Substitutions in a minibinder against a Chryseobacterium plasmid stabilization protein

The target is a plasmid stabilization system protein from the Chryseobacterium group, possibly a single domain of it, with this sequence: MGCKAIISPVAKFNVREAVAYYKKVASLKVAQNFVKDYELTLQTILRSPFFQIYYKDFRGLPFKKYPYVIFYQIDEEQKLIYVKGVFHGRQNTSKRPV

The starting design is a 91-residue helical minibinder: MSEAERILLSALSMLEFLEEILRAAGDKHPNIREARRAYERLERTFLERSRRILEEAGGKETEEVIEKLQEELDKARVAFWAIIGLIRKAQ

Folding the sequences together gives this model.
């Protein structure tokens, strides 16, 4: 299924905040690698969107390297993926090596 | 936007997502009712403690104030995933 992404204002804010966080506590390179992990995770969803259902039509896919999850919904009729949020996991990232 | 505002908005974004998914879930399942109660406690506690931190600082955003707000955000993250866990068990 060739889907297109619609990124919600909340999800855009979540990604921007994560980037600012990694720039501040680590480096520009760590923040750039976060963006790469986000983009690869989103591309995985767009290629094959039927990952873990969390509840009803809310699905999630974790990043490979960073402790974040993309939450999204699918509109199969329109071939759209609505990215609803990008949230940090339970781990305390201020002490995590990246 | 200030760093305090960024921390507050990060927590509020988690609350907004939880509210949306809980609204879709209703309240018939015991785990959903427990999740809703936990959500309400999270919302109240975060807002009350964050307000107190900022009031006691007199509007100053010192490094100490930011660290206290960050601690509250970290607690909210733990609660967020606990609530998600309850919701997942209800399906």
């Amino acid at each position: 299924m060739g889907c297109k992404a619609i990124i919600s204002p909340v999800a855009k804010f979540n990604v921007r905040e994560a980037v600012a966080y990694y720039k501040k506590v680590a480096s520009l390179k760590v923040a750039q690698n976060f963006v790469k992990d986000y983009e690869l995770t989103l591309q995985t969803i767009l290629r094959s969107p039927f990952f873990q259902i969390y509840y009803k039509d809310f699905r999630g896919l974790p990043f490979k390297k960073y402790p974040y999850v993309i939450f999204y919904q699918i509109d199969e009729e329109q071939k759209l993926i609505y990215v609803k949020g990008v949230f940090h996991g339970r781990q305390n990232t201020s002490k995590r090596p990246v | 936007m200030s760093e305090a505002e960024r921390i507050l908005l990060s927590a509020l974004s988690m609350l907004e997502f939880l509210e949306e998914i809980l609204r879709a879930a209703g309240d018939k399942h015991p785990n959903i009712r427990e999740a809703r109660r936990a959500y309400e406690r999270l919302e109240r506690t975060f807002l009350e403690r964050s307000r107190r931190i900022l009031e006691e600082a007199g509007g100053k955003e010192t490094e100490e104030v930011i660290e206290k707000l960050q601690e509250e955000l970290d607690k909210a993250r733990v609660a967020f995933w606990a609530i998600i866990g309850l919701i997942r068990k209800a399906q």

The binder lays its first and third helices against the target. Along helix 1, Glu3, Arg6 and Glu20 form salt bridges with target Lys24, Glu17 and Lys84, while Phe17 sits among target Phe58, Phe71, Lys84 and Phe87. From helix 3, Trp81 reaches target Val69, Phe71 and the stretch from His88 to Arg90. Binder Ile21, Ala25, Ile32, Ile84, Ile87, Arg88 and Gln91 gather around the loop carrying target Tyr54 and Tyr55.

All structures and binding changes here are computed, not measured, and reflect how a structure prediction model rates each variant's interface. Each trial is made from, and compared with, the best design so far, called the parent sequence.

Trial 1. F17L with I32T ranks about level with the parent sequence. In helix 1, Leu17 keeps the contacts with target Phe58, Phe71 and Phe87 but loses Lys84. In helix 2, Thr32 gives up the hold that isoleucine had on target Tyr55, and binder Ile21 also leaves that ring. New contacts, from binder Ser13 to target Phe87 and binder Phe80 to target Phe71, may offset these losses. Neither substitution is kept.

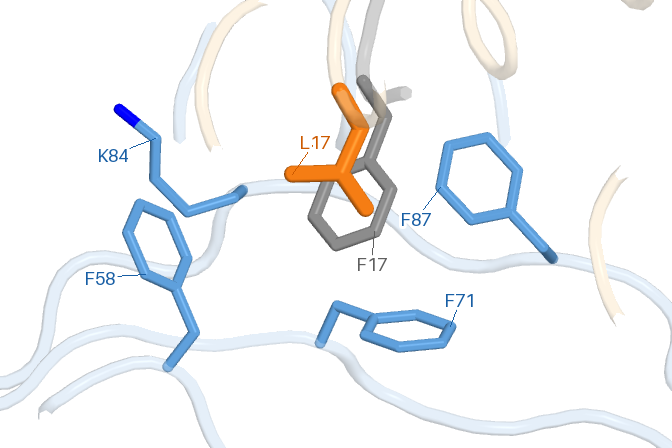
F17L beside target Phe58, Phe71, Lys84 and Phe87, with the old side chain gray, the new one orange and target residues blue. Dashes in these pictures mark polar contacts in a single prediction; the description keeps to bonds found in a majority of the models.

Trial 2. D74I ranks higher. Position 74, in helix 3, has no lasting contact with the target as either residue, and binder Ile21 loses touch with target Tyr55, so the contacts do not explain the gain. Replacing aspartate, a poor helix former, might steady the helix. D74I enters the parent sequence.

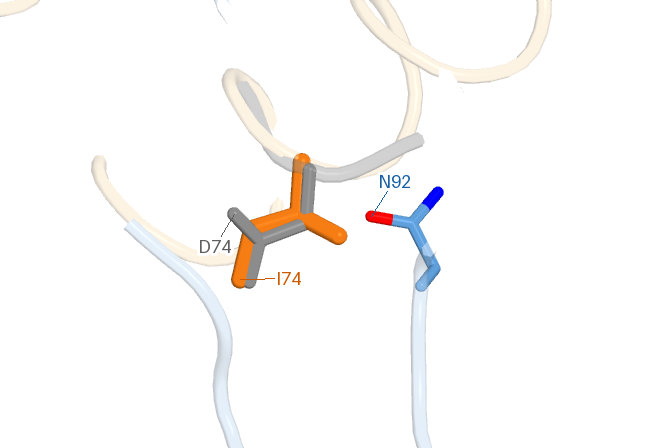
D74I shown with target Asn92.

Trial 3. R77Q scores below the parent sequence. Arg77, in helix 3, rests against target His88, whereas the shorter, neutral glutamine only grazes it. Binder Ile21 regains target Tyr55, but that apparently does not compensate. Arginine stays.

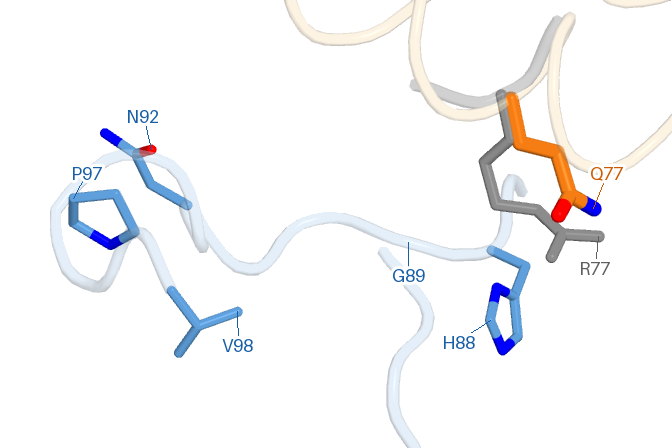
R77Q with target His88, Gly89, Asn92, Pro97 and Val98.

Trial 4. R77P also ranks lower. Proline hardly reaches target His88, and the added contacts of binder Ile21 with target Tyr55 and binder Trp81 with target Tyr54 do not rescue it. Proline can strain a helix, but since glutamine also falls behind, the simpler inference is that arginine's reach to His88 matters.

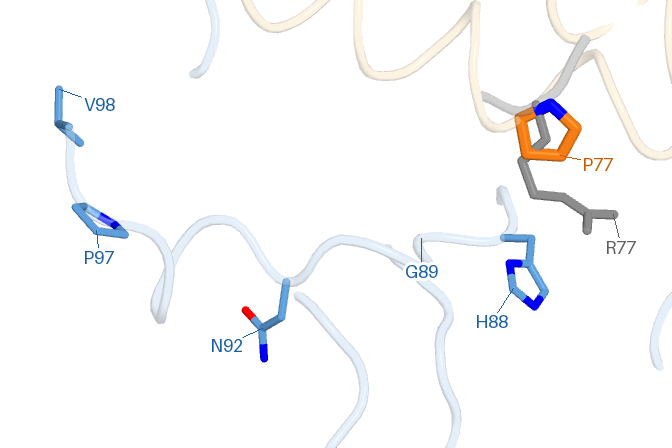
R77P with target His88, Gly89, Asn92, Pro97 and Val98.

Trial 5. S13F with R88M comes out ahead in the prediction. In helix 1, binder Ser13 donated or accepted a hydrogen bond at target Asn14; the new ring instead lies against target Val10 and Phe13. In helix 3, Met88 contacts target Tyr54 as arginine did, and binder Ile21 returns to target Tyr55. Covering more hydrophobic surface is a plausible benefit, though the gain cannot be assigned to either substitution alone. Both are carried forward.

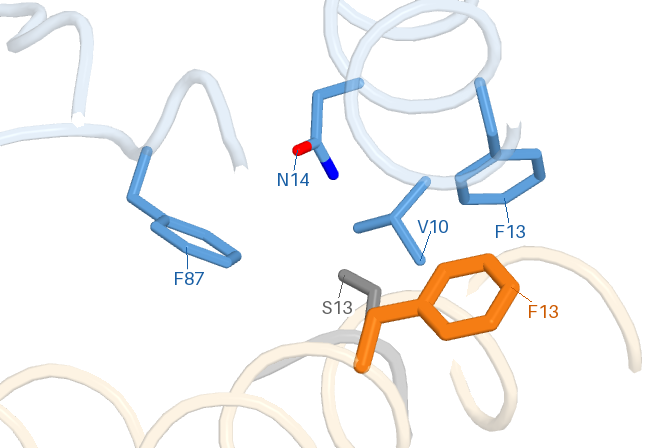
S13F with target Val10, Phe13, Asn14 and Phe87.

Trial 6. A25F ranks far worse. Ala25, near the end of helix 1, sits against target Tyr55, and with phenylalanine there the model cannot place the binder reliably. A snug spot that fits a methyl group may have no room for a ring.

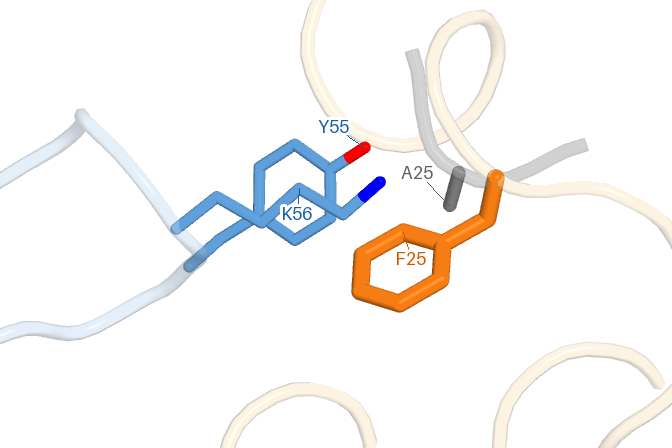
A25F beside target Tyr55 and Lys56.

Trial 7. A24W is predicted to be very harmful. Ala24, in helix 1, makes a backbone hydrogen bond with target Lys56. Tryptophan loses this and only brushes target Asp57 and Gln73. The distant salt bridge from binder Glu3 to target Lys24 also disappears, suggesting that the bulky side chain shifts the whole helix.

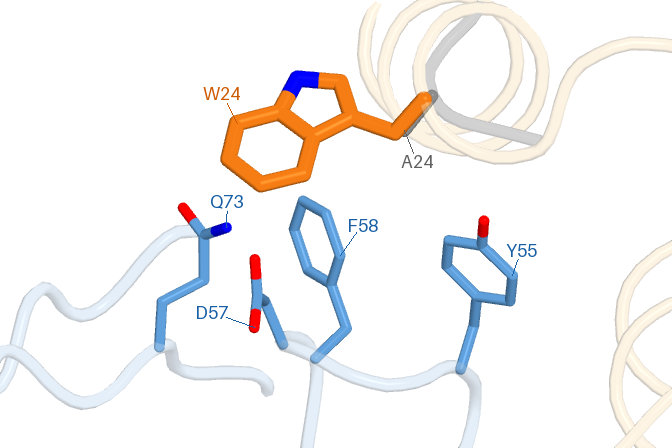
A24W with target Tyr55, Asp57, Phe58 and Gln73.

Trial 8. A25R scores far below the parent sequence. Alanine's contact with target Tyr55 gives way to a complex with no dependable arrangement. Flexible, charged arginine and rigid, nonpolar phenylalanine both fare badly here, which points to size as the likely problem.

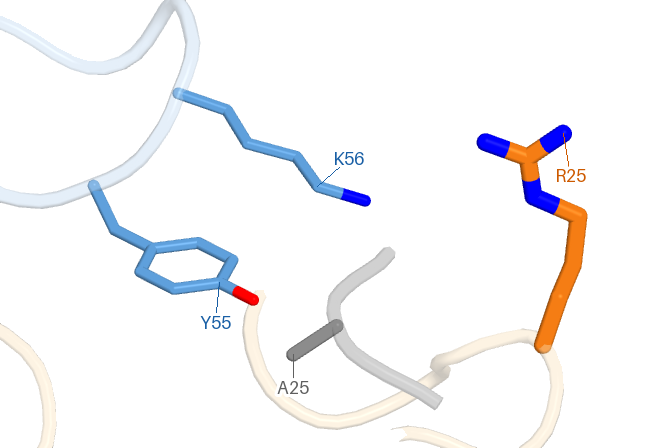
A25R, laid onto the earlier design's pose, beside target Tyr55 and Lys56.

Trial 9. F13I with F17E falls far behind in the prediction, and the binder's position becomes uncertain. The pair removes the helix 1 ring that covered target Val10 and Phe13 and the one that sat among target Phe58, Phe71, Lys84 and Phe87. Burying a carboxylate among phenylalanines is probably costly, even with a lysine nearby, but the two effects are not separated.

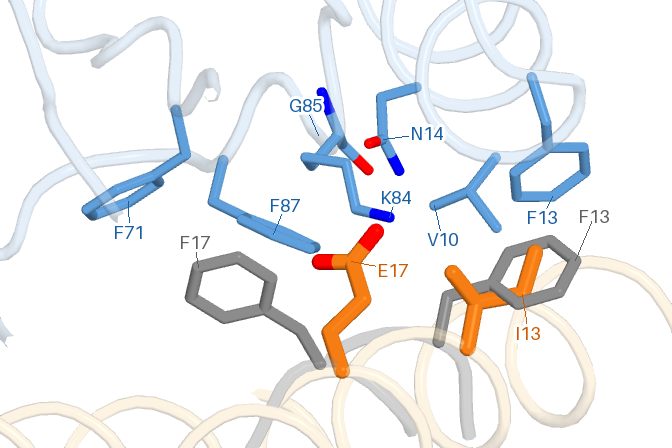
F17E and F13I, laid onto the earlier design's pose, with target Val10, Phe13, Asn14, Phe71, Lys84, Gly85 and Phe87.

Trial 10. F17M ranks much lower. No trustworthy binding mode replaces the one in which binder Phe17 met the target's aromatic cluster. Methionine is hydrophobic, so that property alone seems insufficient. Leucine was tolerated in trial 1, although in an earlier parent sequence and alongside I32T, so shape may matter more than aromaticity.

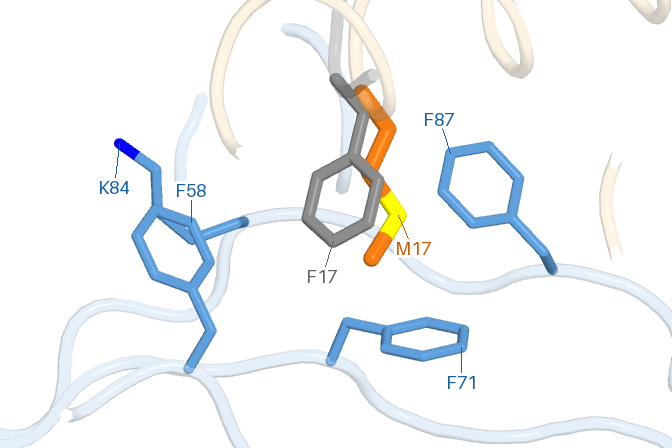
F17M among target Phe58, Phe71, Lys84 and Phe87.

Trial 11. F17W ranks far worse as well. Tryptophan keeps the contacts with target Phe58, Phe71, Lys84 and Phe87, and binder Ala24 gains one with Phe58, so the contacts do not account for the drop. The larger ring may fit the pocket less comfortably. Phe17 remains.

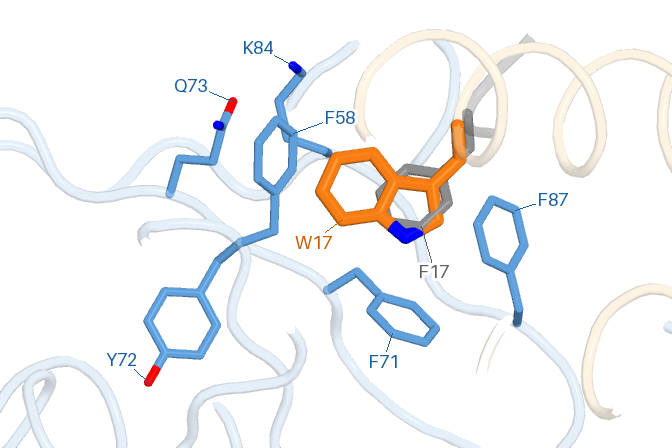
F17W with target Phe58, Phe71, Tyr72, Gln73, Lys84 and Phe87.

Trial 12. M88S scores below the parent sequence. Serine still touches target Tyr54, but a short polar side chain presumably covers less of the ring than methionine does. This favors keeping Met88, without showing that it beats the original arginine.

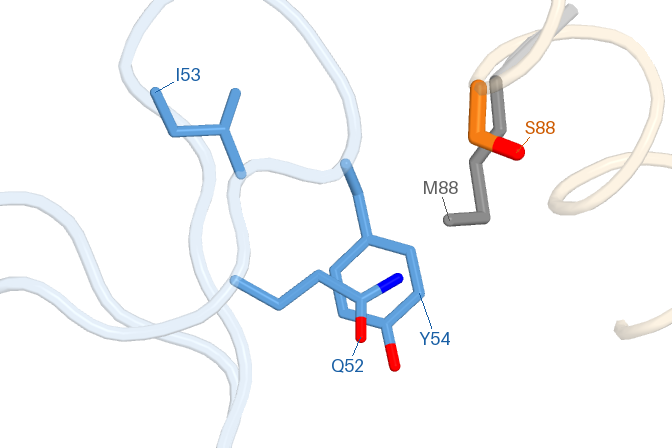
M88S beside target Gln52, Ile53 and Tyr54.

Trial 13. F80W is predicted to be helpful. Phe80, in helix 3, contacted target Phe87; tryptophan keeps that contact and extends to target Phe71. The broader ring probably fills spare room beside the aromatic cluster. F80W joins the parent sequence.

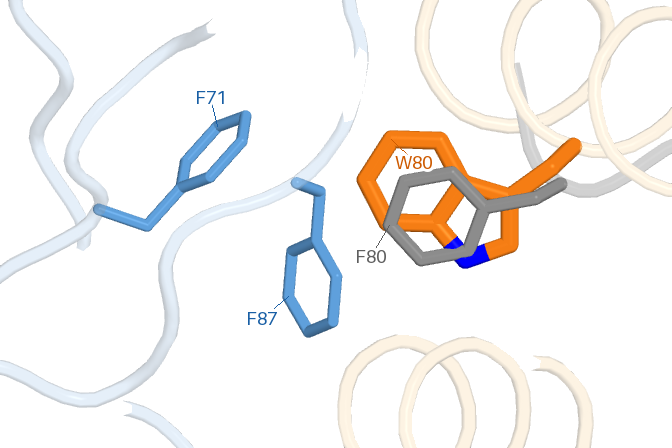
F80W against target Phe71 and Phe87.

Trial 14. L9R with R77A ranks far lower, with no reliable placement of the binder. Leu9, in helix 1, had rested on target Phe13, and binder Arg77 on target His88. One substitution puts a charge at a hydrophobic contact, and the other shortens a side chain already sensitive to replacement. Either or both could be responsible.

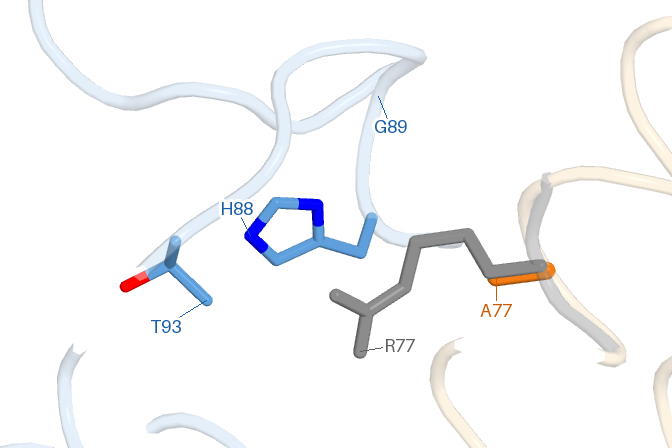
R77A, laid onto the earlier design's pose, with target His88, Gly89 and Thr93.

Trial 15. A25E with Q91Y comes out far behind, and the predicted complex is again uncertain. In the parent sequence, binder Ala25 and the terminal Gln91 both touch target Tyr55, and Gln91 hydrogen-bonds to the backbone of target Tyr54. Another larger residue at position 25 could be enough to explain the result, so the effect of Tyr91 is unknown.

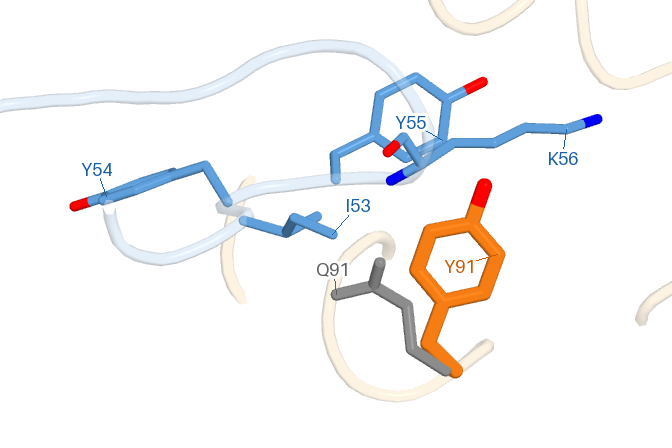
Q91Y with target Ile53, Tyr54, Tyr55 and Lys56.

Trial 16. W81F scores far below the parent sequence. Trp81, in helix 3, contacts target Tyr54, Val69, Phe71, Gly89 and Arg90 and hydrogen-bonds to the backbone of His88 and Gly89. Phenylalanine retains only the Gly89 contact. The site appears to need both the breadth of the indole and its NH donor.

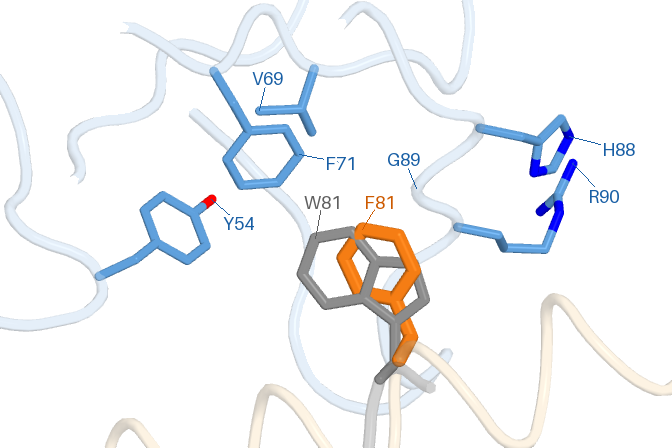
W81F with target Tyr54, Val69, Phe71, His88, Gly89 and Arg90.

Trial 17. R6F ranks far worse. Arg6, in helix 1, lies along target Glu17 and forms a salt bridge with it. Phenylalanine still touches Glu17 and adds target Phe13, but cannot pair with the charge. The salt bridge seems to be worth more than the extra hydrophobic contact.

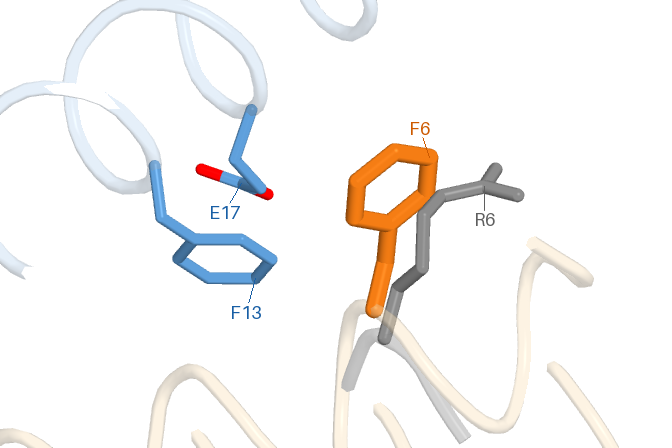
R6F beside target Phe13 and Glu17.

The best design is that of trial 13, carrying S13F, D74I, F80W and R88M. It ranks far above the starting design and has a confidently predicted interface: MSEAERILLSALFMLEFLEEILRAAGDKHPNIREARRAYERLERTFLERSRRILEEAGGKETEEVIEKLQEELIKARVAWWAIIGLIMKAQ

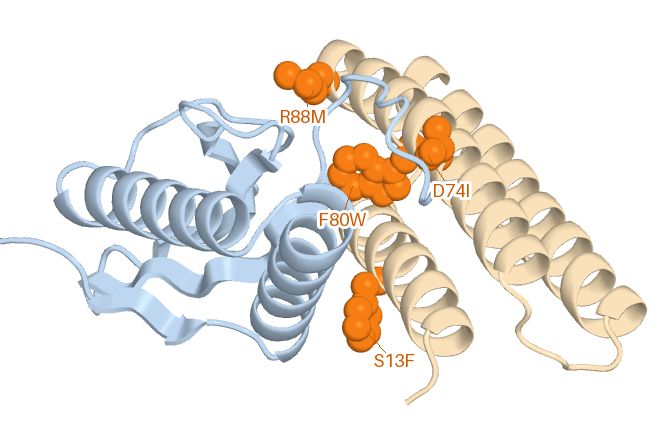
The final complex, with the target pale blue, the binder pale orange and the side chains that differ from the start as orange spheres.

For this target, the predictions favor well-fitted hydrophobic side chains around target Phe58, Phe71 and Phe87. Binder Phe17 and Trp80 supply these, and Trp81 adds broad contact and hydrogen bonds to the target backbone at His88 and Gly89. Larger is not always better: tryptophan helps at position 80 but is strongly disfavored at 17, as is methionine.

Around this core, the predictions favor Arg6 paired with target Glu17, Arg77 reaching target His88, and a long side chain such as Met88 over target Tyr54. Binder Leu9 and Phe13 cover the patch at target Val10 and Phe13, though neither was tested alone, and Ile74 helps for reasons the contacts do not show. Positions 24 and 25 do best as alanine, close against the target loop at Tyr55 and Lys56. The changes to avoid are adding bulk there, shrinking Trp81 or Met88, replacing either of those arginines and, probably, putting charge into the hydrophobic contacts at positions 9 and 17.